Researcher: The binder covers a mostly helical surface of GM16203, from the melanogaster subgroup, with a loop alongside.
The target is MGKSWLYSLKKDDFPAIARALGIKLEGLVEEMRKTLSEFIDQTADEPESVAIIEALEKEYGRRPARRGESHRRRRPWVRSLDFR
The starting antibody Fv is VH: DVQLQESGPSLVKPSQTLSLTCSVTGDSITKYEWSWIRKFPGNRLEYMGYVDWDGDTYYNPSLKSRISITRDTSKNQYYLDLNSVTTEDTATYYCANGIVGYWGQGTLVTVSA VL: DIVLTQSPATLSVTPGNSVSLSCRASQSMSLLYHWYQQKSHESPRLLIKYNSIRASGIPSRFRGRGRGTRFRLSINSVETEDFGMYFCQQIGSSFDTFGGGTKLEIK

Backbone model:
Amino acid sequence: MGKSWLYSLKKDDFPAIARALGIKLEGLVEEMRKTLSEFIDQTADEPESVAIIEALEKEYGRRPARRGESHRRRRPWVRSLDFR
Amino acid sequence: DVQLQESGPSLVKPSQTLSLTCSVTGDSITKYEWSWIRKFPGNRLEYMGYVDWDGDTYYNPSLKSRISITRDTSKNQYYLDLNSVTTEDTATYYCANGIVGYWGQGTLVTVSA
Amino acid sequence: DIVLTQSPATLSVTPGNSVSLSCRASQSMSLLYHWYQQKSHESPRLLIKYNSIRASGIPSRFRGRGRGTRFRLSINSVETEDFGMYFCQQIGSSFDTFGGGTKLEIK
Repeated sequence: MGKSWLYSLKKDDFPAIARALGIKLEGLVEEMRKTLSEFIDQTADEPESVAIIEALEKEYGRRPARRGESHRRRRPWVRSLDFR
Repeated sequence: DVQLQESGPSLVKPSQTLSLTCSVTGDSITKYEWSWIRKFPGNRLEYMGYVDWDGDTYYNPSLKSRISITRDTSKNQYYLDLNSVTTEDTATYYCANGIVGYWGQGTLVTVSA
Repeated sequence: DIVLTQSPATLSVTPGNSVSLSCRASQSMSLLYHWYQQKSHESPRLLIKYNSIRASGIPSRFRGRGRGTRFRLSINSVETEDFGMYFCQQIGSSFDTFGGGTKLEIK
């Protein structure tokens, strides 16, 4: 399972990915990417997780990366908790 | 397998709080996301919000001043409170497992004087 | 906020023919979609999750494809049991958005 798609991810991508995988991703983009990479390794023998991770790779890996987006958000999502 | 069942009043007066219960069987509510979704007359669906596996809640911004979703893990139930209802809140209310796609049968709530 | 536009609103088809239903988001906030079928007097049934993964028990004639803000549900060789409403759902960071639905009906 490739991991190159993780380096195209922007800050705004992580909440939906975290939700799809049933995990919490927090902190800087680099920290969230590392956590996601470790999760992929830890779940490599779990078919349900692998199927979702492959779908995420297919969708996010084909999208052009957006420069500088991780520090400039147009609008934060509304939530019941502050997750920063 | 997982089953969801909504319960609560079918008639609520304007300005009151609409309160519904979702009873979950077949798995623990600490395992997934659990959502409330409503279907208006005319077949439009609205995602209202959810509570996740850690008990954190997330709400549709159009409702955030009026909505509360809570859970009781010992009863394997989660709840919807929608404050200050109007006739525009008349809908069929569904509880649903947002990731696996299990839905309750739905309960019609009418808001009328 | 995000609006999902489903098209067409109504699709008439003779059983045995294939169809494609469209769902388009107004904003590129999430790339993840689910598809549901809802027949009269029933709750919605999950068909496709996360763009391309068929839910348990869903026949292979149902296929999801998408890119960016555009997503399609294909039904190859429509069967009489397939008629009903179809909804797309965009998975958001903190809440989801539903499309307005496509009614699939017999021609």

Modeller: All structures and binding effects here are inferred by calculation, and none is measured. H: and L: mark the binder's heavy and light chains, each numbered sequentially; unprefixed residues are the target's. Each step builds on the running best and is compared with it.

Researcher: H:D56 forms a salt bridge with K24, L:G92 a backbone hydrogen bond to R19, and L:D96 a salt bridge with R19. What about H:D56->V/L:G92->N/L:D96->Q?

Modeller: It is computed to be strongly unfavorable. No reliable pose emerges, plausibly because both basic residues lose an acidic partner.

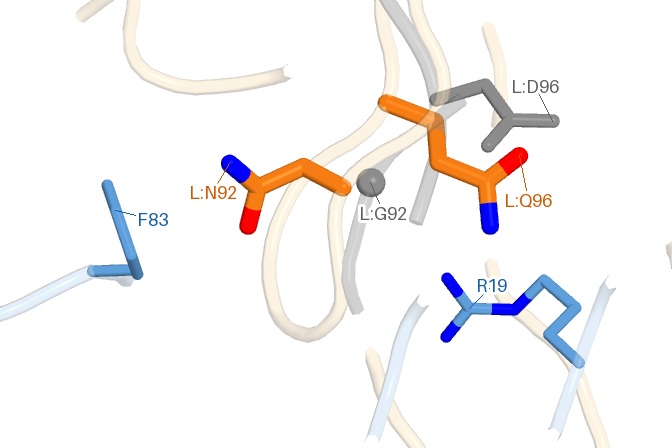
L:G92->N/L:D96->Q near R19 and F83, with old side chains gray, new ones orange and target residues blue. Dashes in these pictures mark polar contacts in a single prediction; the discussion ignores those that don't recur across predictions.

Researcher: L:L32 packs against A16 and L56, and L:Y50 against A20 and I52. And L:L32->Y/L:Y50->P/L:G92->M?

Modeller: The calculation strongly disfavors it. L:Y32 adds A20 and a hydrogen bond to Y60, but L:P50 loses I52 and L:M92 only grazes A16. The binder shifts, separating H:Y50 from R19 and H:D52 from K24, which probably outweighs the gains.

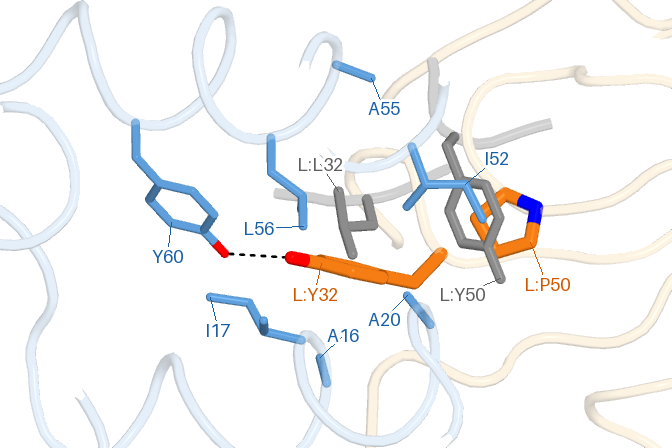
L:L32->Y/L:Y50->P beside A16, A20, I52, L56 and Y60.

Researcher: Take H:E33->N/H:T57->S/L:L32->R. H:E33 packs and pairs with R19; H:T57 has no stable contact.

Modeller: That is strongly disfavored by the calculation, leaving no dependable pose. Removing a salt bridge and putting charge against nonpolar residues could both hurt.

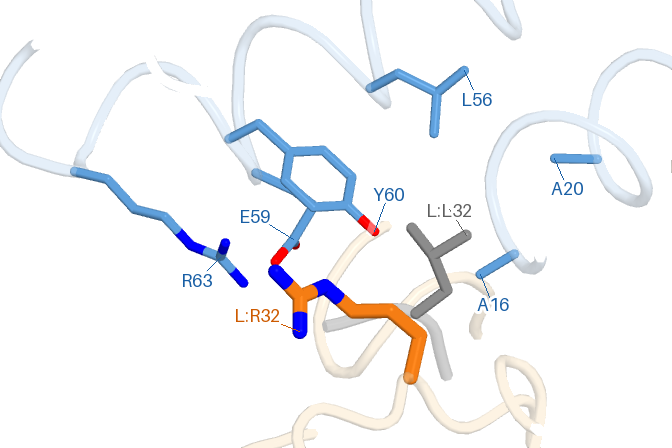
L:L32->R near A16, A20 and L56.

Researcher: H:W53 lies against G22, I23 and K24, and L:L31 against E59 and Y60. How does H:W53->P/L:L31->F/L:L32->F fare?

Modeller: The computed effect is very unfavorable, and the placement is uncertain. Proline likely cannot replace tryptophan's broad cover of the target loop.

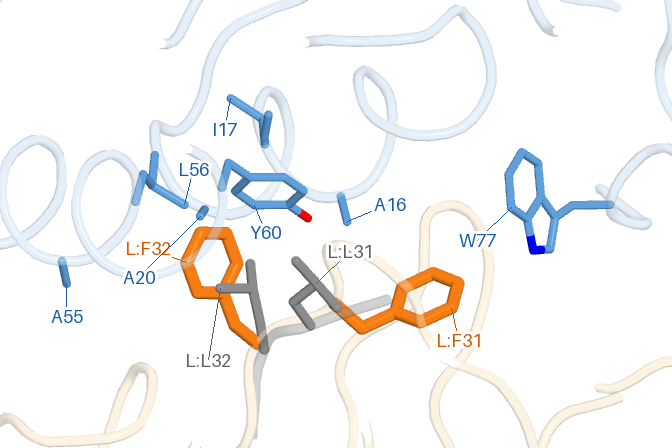
L:L31->F/L:L32->F laid onto the earlier pose, near A16, L56 and Y60.

Researcher: H:Y50 packs against R19 and hydrogen-bonds to it. What of H:Y50->Q/H:T57->D/L:L32->F?

Modeller: Again the calculation strongly disfavors the change and finds no trustworthy pose. Losing the ring beside R19 may contribute.

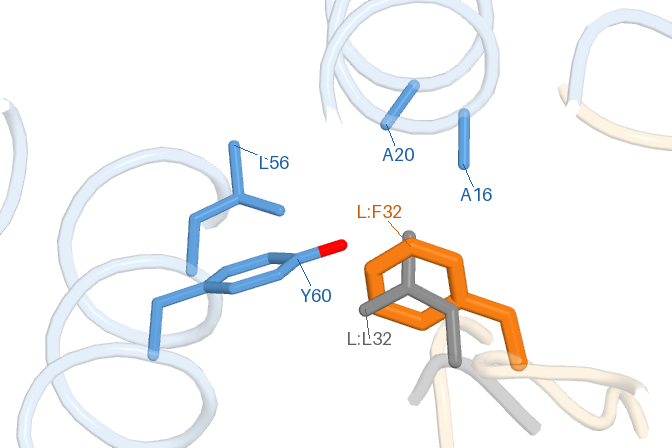
L:L32->F near A16, A20, L56 and Y60.

Researcher: H:E33->I/H:D54->S/L:L32->F replaces R19's acidic partner H:E33, along with H:D54, which rests against K24. What happens?

Modeller: It is computed to be highly unfavorable, with the pose unresolved. Isoleucine cannot pair with R19, a plausible cause.

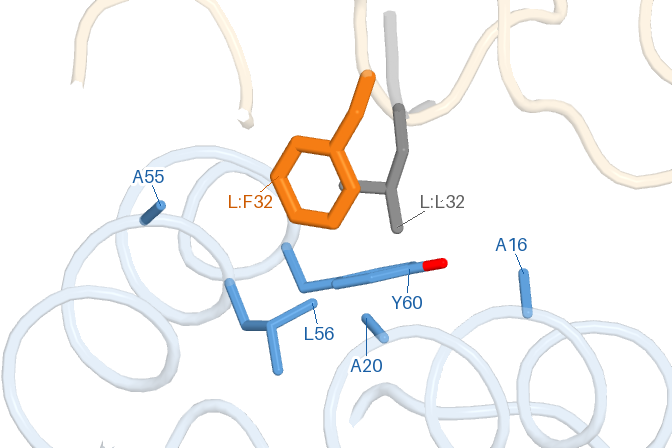
L:L32->F near A16, A55, L56 and Y60.

Researcher: L:S94 has no lasting contact and L:F95 just brushes R19. How about H:D54->Y/L:S94->A/L:F95->V?

Modeller: The calculation disfavors it. H:Y54 still meets K24, L:A94 grazes R19, and L:V95 has no steady partner. The binder shifts and H:W53 loses I23 and K24, perhaps explaining the decline.

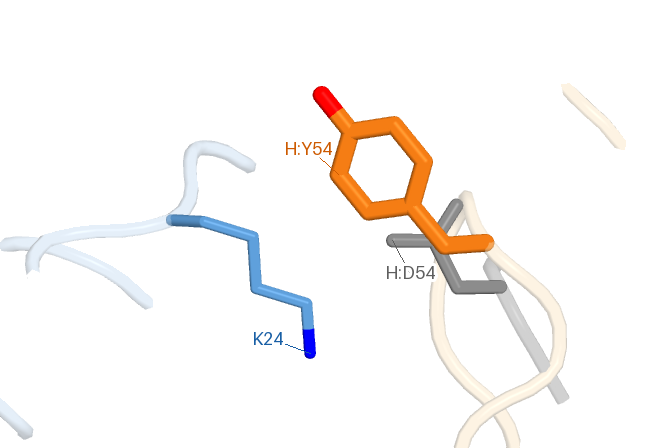
H:D54->Y beside K24.

Researcher: What about H:Y50->R/L:L31->V/L:L32->F, at the tyrosine beside R19 and the leucines on the helices?

Modeller: This is computed to be unfavorable. L:V31 keeps E59 and Y60, and L:F32 meets A55 and L56, but H:R50 sits against R19, likely repelling it. The shifted pose also separates H:D52 from K24 and L:N51 from E59.

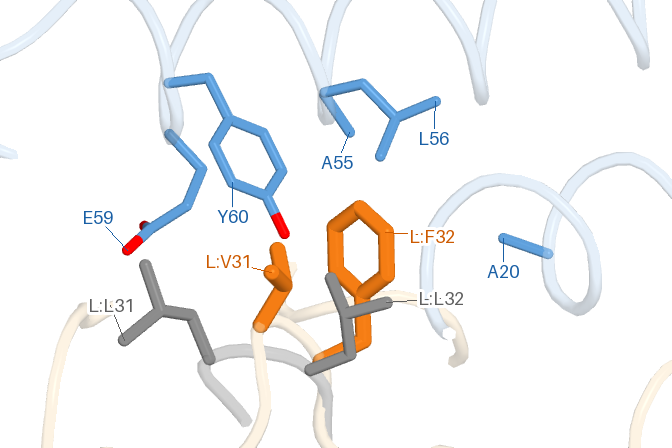
L:L31->V/L:L32->F near A55, L56, E59 and Y60, with the old binder laid onto the new pose.

Researcher: L:I53 packs against A51, I52 and A55, next to L:Y50. And H:Y50->R/L:Y50->E/L:I53->F?

Modeller: It is heavily disfavored by the calculation, with no settled pose. Arginine near R19 and glutamate facing nonpolar A20 and I52 both seem poor matches.

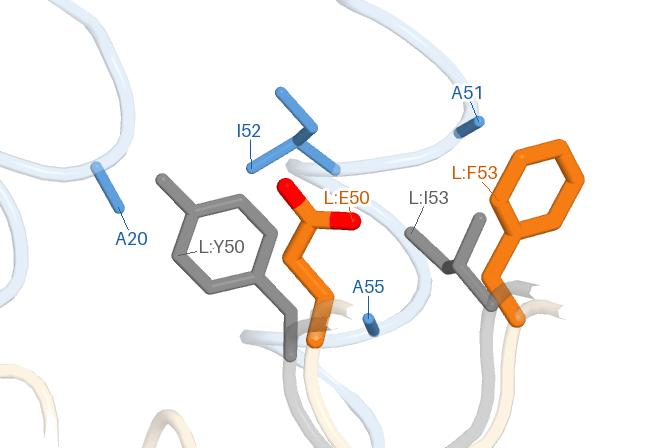
L:Y50->E/L:I53->F laid onto the earlier pose, near A20, A51, I52 and A55.

Researcher: L:L31->E/L:Y50->F/L:G92->T alters contacts with E59, I52 and R19, respectively. What is predicted?

Modeller: A strongly unfavorable result, without a credible pose. Repulsion between L:E31 and E59 is one possibility.

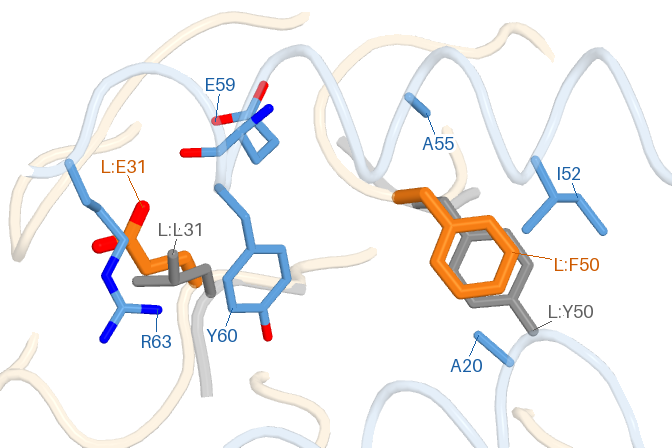
L:L31->E/L:Y50->F near A20, I52, E59 and Y60.

Researcher: L:I91 lightly touches A16 and R19, and L:S93 packs against P15. What of L:I91->L/L:G92->I/L:S93->R?

Modeller: The calculation disfavors it sharply. No pose is reliable, so contacts cannot explain why.

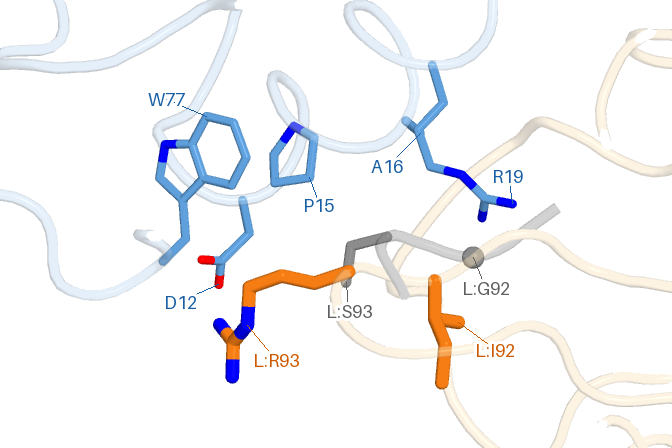
L:G92->I/L:S93->R near D12, P15, A16 and R19.

Researcher: H:K31 has no steady contact, L:L32 meets A16 and L56, and L:G92 bonds to R19. And H:K31->R/L:L32->F/L:G92->R?

Modeller: It is computed to be favorable and becomes the running best. H:R31 stays unengaged, L:F32 adds I17 and Y60, and L:R92 forms a salt bridge with D13 and a hydrogen bond to D12's backbone. The pose shifts: L:S30 reaches E59, L:L31 trades Y60 for A55 and L56, and L:N51 leaves E59. Fuller packing and the new charge pair may both help, though L:F32 also appears in disfavored steps and neither substitution is isolated.

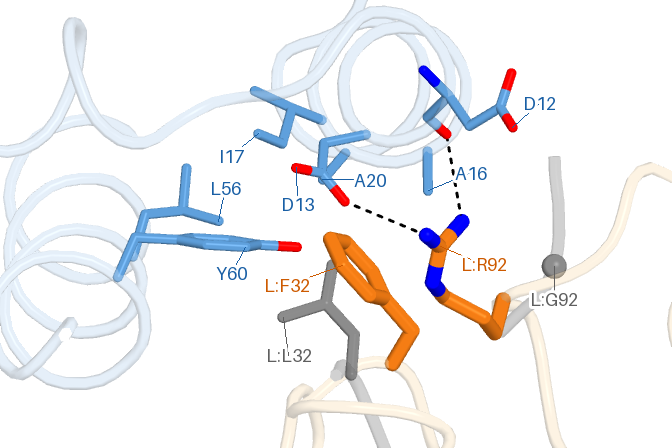
L:L32->F/L:G92->R beside D12, D13, A16, I17, L56 and Y60.

Researcher: From there, what does H:Y50->L/L:S30->G/L:F32->L do? H:Y50 packs against R19, L:S30 against E59, and L:F32 between the helices.

Modeller: The calculation strongly disfavors it and cannot place the binder confidently. Losing both rings probably reduces packing.

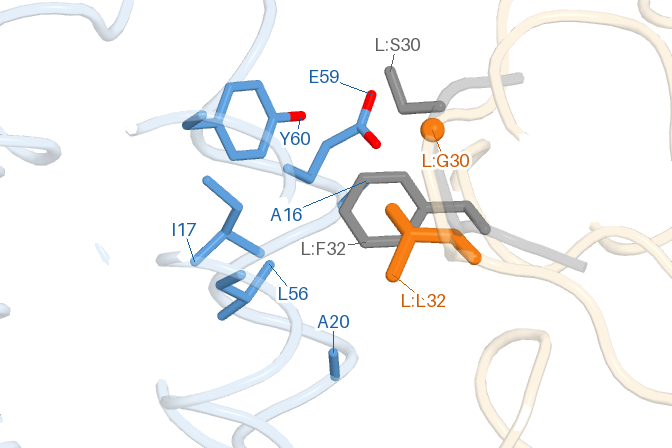
L:S30->G/L:F32->L laid onto the earlier pose, near A16, I17, L56, E59 and Y60.

Researcher: H:D54 now pairs with K24, while H:E33 and H:Y50 flank R19. How about H:E33->R/H:Y50->R/H:D54->Q?

Modeller: That is computed to be very unfavorable. In a shifted pose, H:R33 pairs with E48 and bonds to the backbone of R19 and A20, but H:R50 crowds R19 with like charge. H:D52, H:W53 and H:Q54 all lose K24. The new bonds apparently cannot compensate.

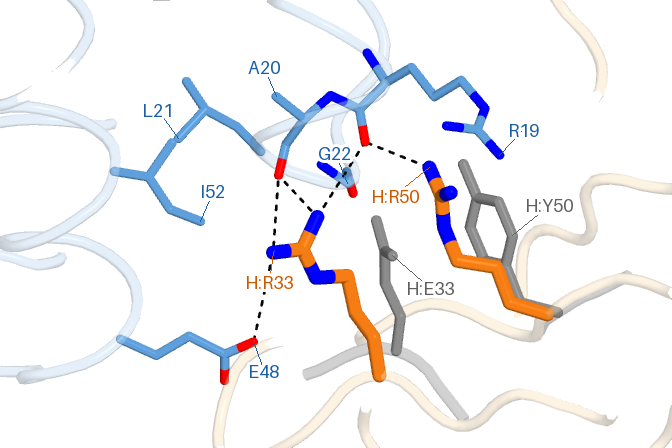
H:E33->R/H:Y50->R near R19, A20 and E48, with the old binder laid onto the new pose.

Researcher: H:I99 has no stable contact, L:L31 covers A55, L56 and E59, and L:I91 grazes A16 and R19. What about H:I99->Q/L:L31->I/L:I91->D?

Modeller: It is favored by the calculation and carried forward as the running best. H:Q99 hydrogen-bonds to R19's backbone, while L:I31 and L:D91 keep their predecessors' contacts. L:S30 exchanges packing on E59 for a hydrogen bond to Y60. The added bonds may explain the gain, though no single substitution can claim it.

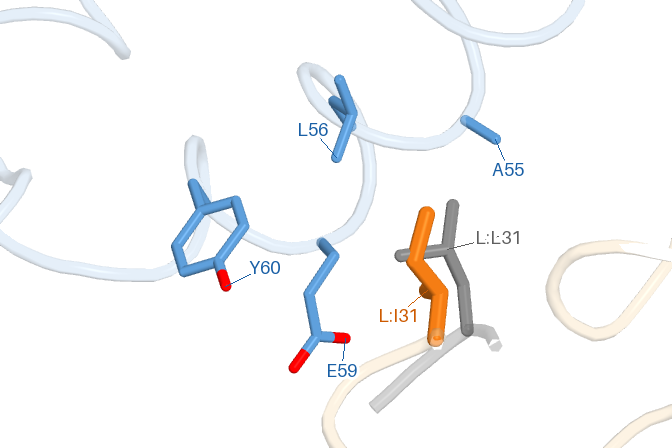
L:L31->I beside A55, L56, E59 and Y60.

Researcher: H:D54 pairs with K24, H:Y58 has no steady partner, and L:S30 bonds to Y60. And H:D54->S/H:Y58->N/L:S30->T?

Modeller: It is computed to be roughly neutral, so the running best stands. L:T30 keeps the bond and packs against E59 and Y60, while H:N58 stays unengaged. H:S54 only brushes K24, and H:Y50 loses its hydrogen bond to R19. Gains and losses may cancel.

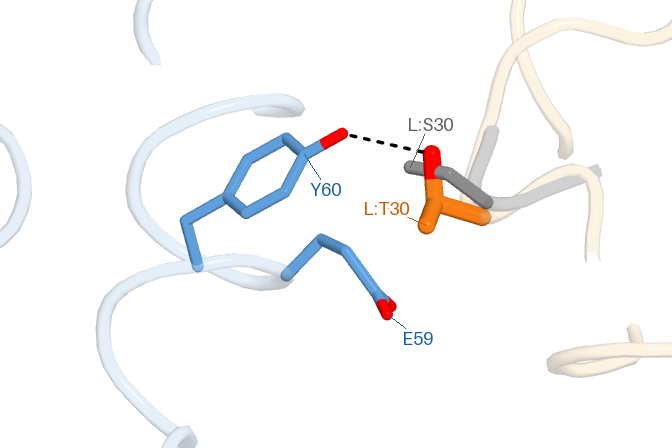
L:S30->T beside E59 and Y60.

Researcher: Which design comes out best?

Modeller: The one carrying H:K31->R/H:I99->Q/L:L31->I/L:L32->F/L:I91->D/L:G92->R. The calculation strongly favors it over the start, with a confidently predicted interface.
Its sequence is VH: DVQLQESGPSLVKPSQTLSLTCSVTGDSITRYEWSWIRKFPGNRLEYMGYVDWDGDTYYNPSLKSRISITRDTSKNQYYLDLNSVTTEDTATYYCANGQVGYWGQGTLVTVSA VL: DIVLTQSPATLSVTPGNSVSLSCRASQSMSIFYHWYQQKSHESPRLLIKYNSIRASGIPSRFRGRGRGTRFRLSINSVETEDFGMYFCQQDRSSFDTFGGGTKLEIK

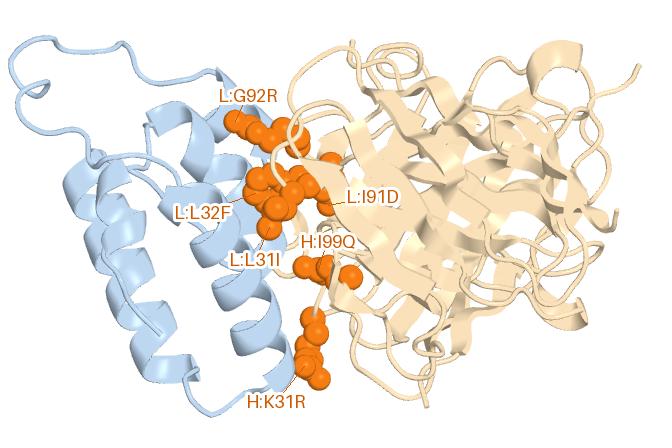
The final complex, with the target pale blue, the binder pale orange and substituted side chains as orange spheres.

Researcher: What does this target want from a binder?

Modeller: Since the substitutions come in groups, advice on single positions is inference. Around R19, the predictions favor acids at H:E33 and L:D96, a ring at H:Y50, and a hydrogen-bond donor to the backbone at H:Q99. At K24 they favor the acids H:D52 and H:D56, with H:W53 covering the loop; the H:D54 salt bridge seems more expendable.

On the helices they favor nonpolar packing: L:F32 against A16, I17 and L56, L:I31 against A55 and L56, and L:Y50 and L:I53 against I52. Around that patch, L:R92 suits D13, the L:S30 hydroxyl suits Y60, and the framework's L:R67 pairs with E59, albeit close to the like-charged R62.

They argue against removing R19's acidic partners, putting arginine at H:50, adding charge at L:31, L:32 or L:50, and replacing the contacting rings with proline.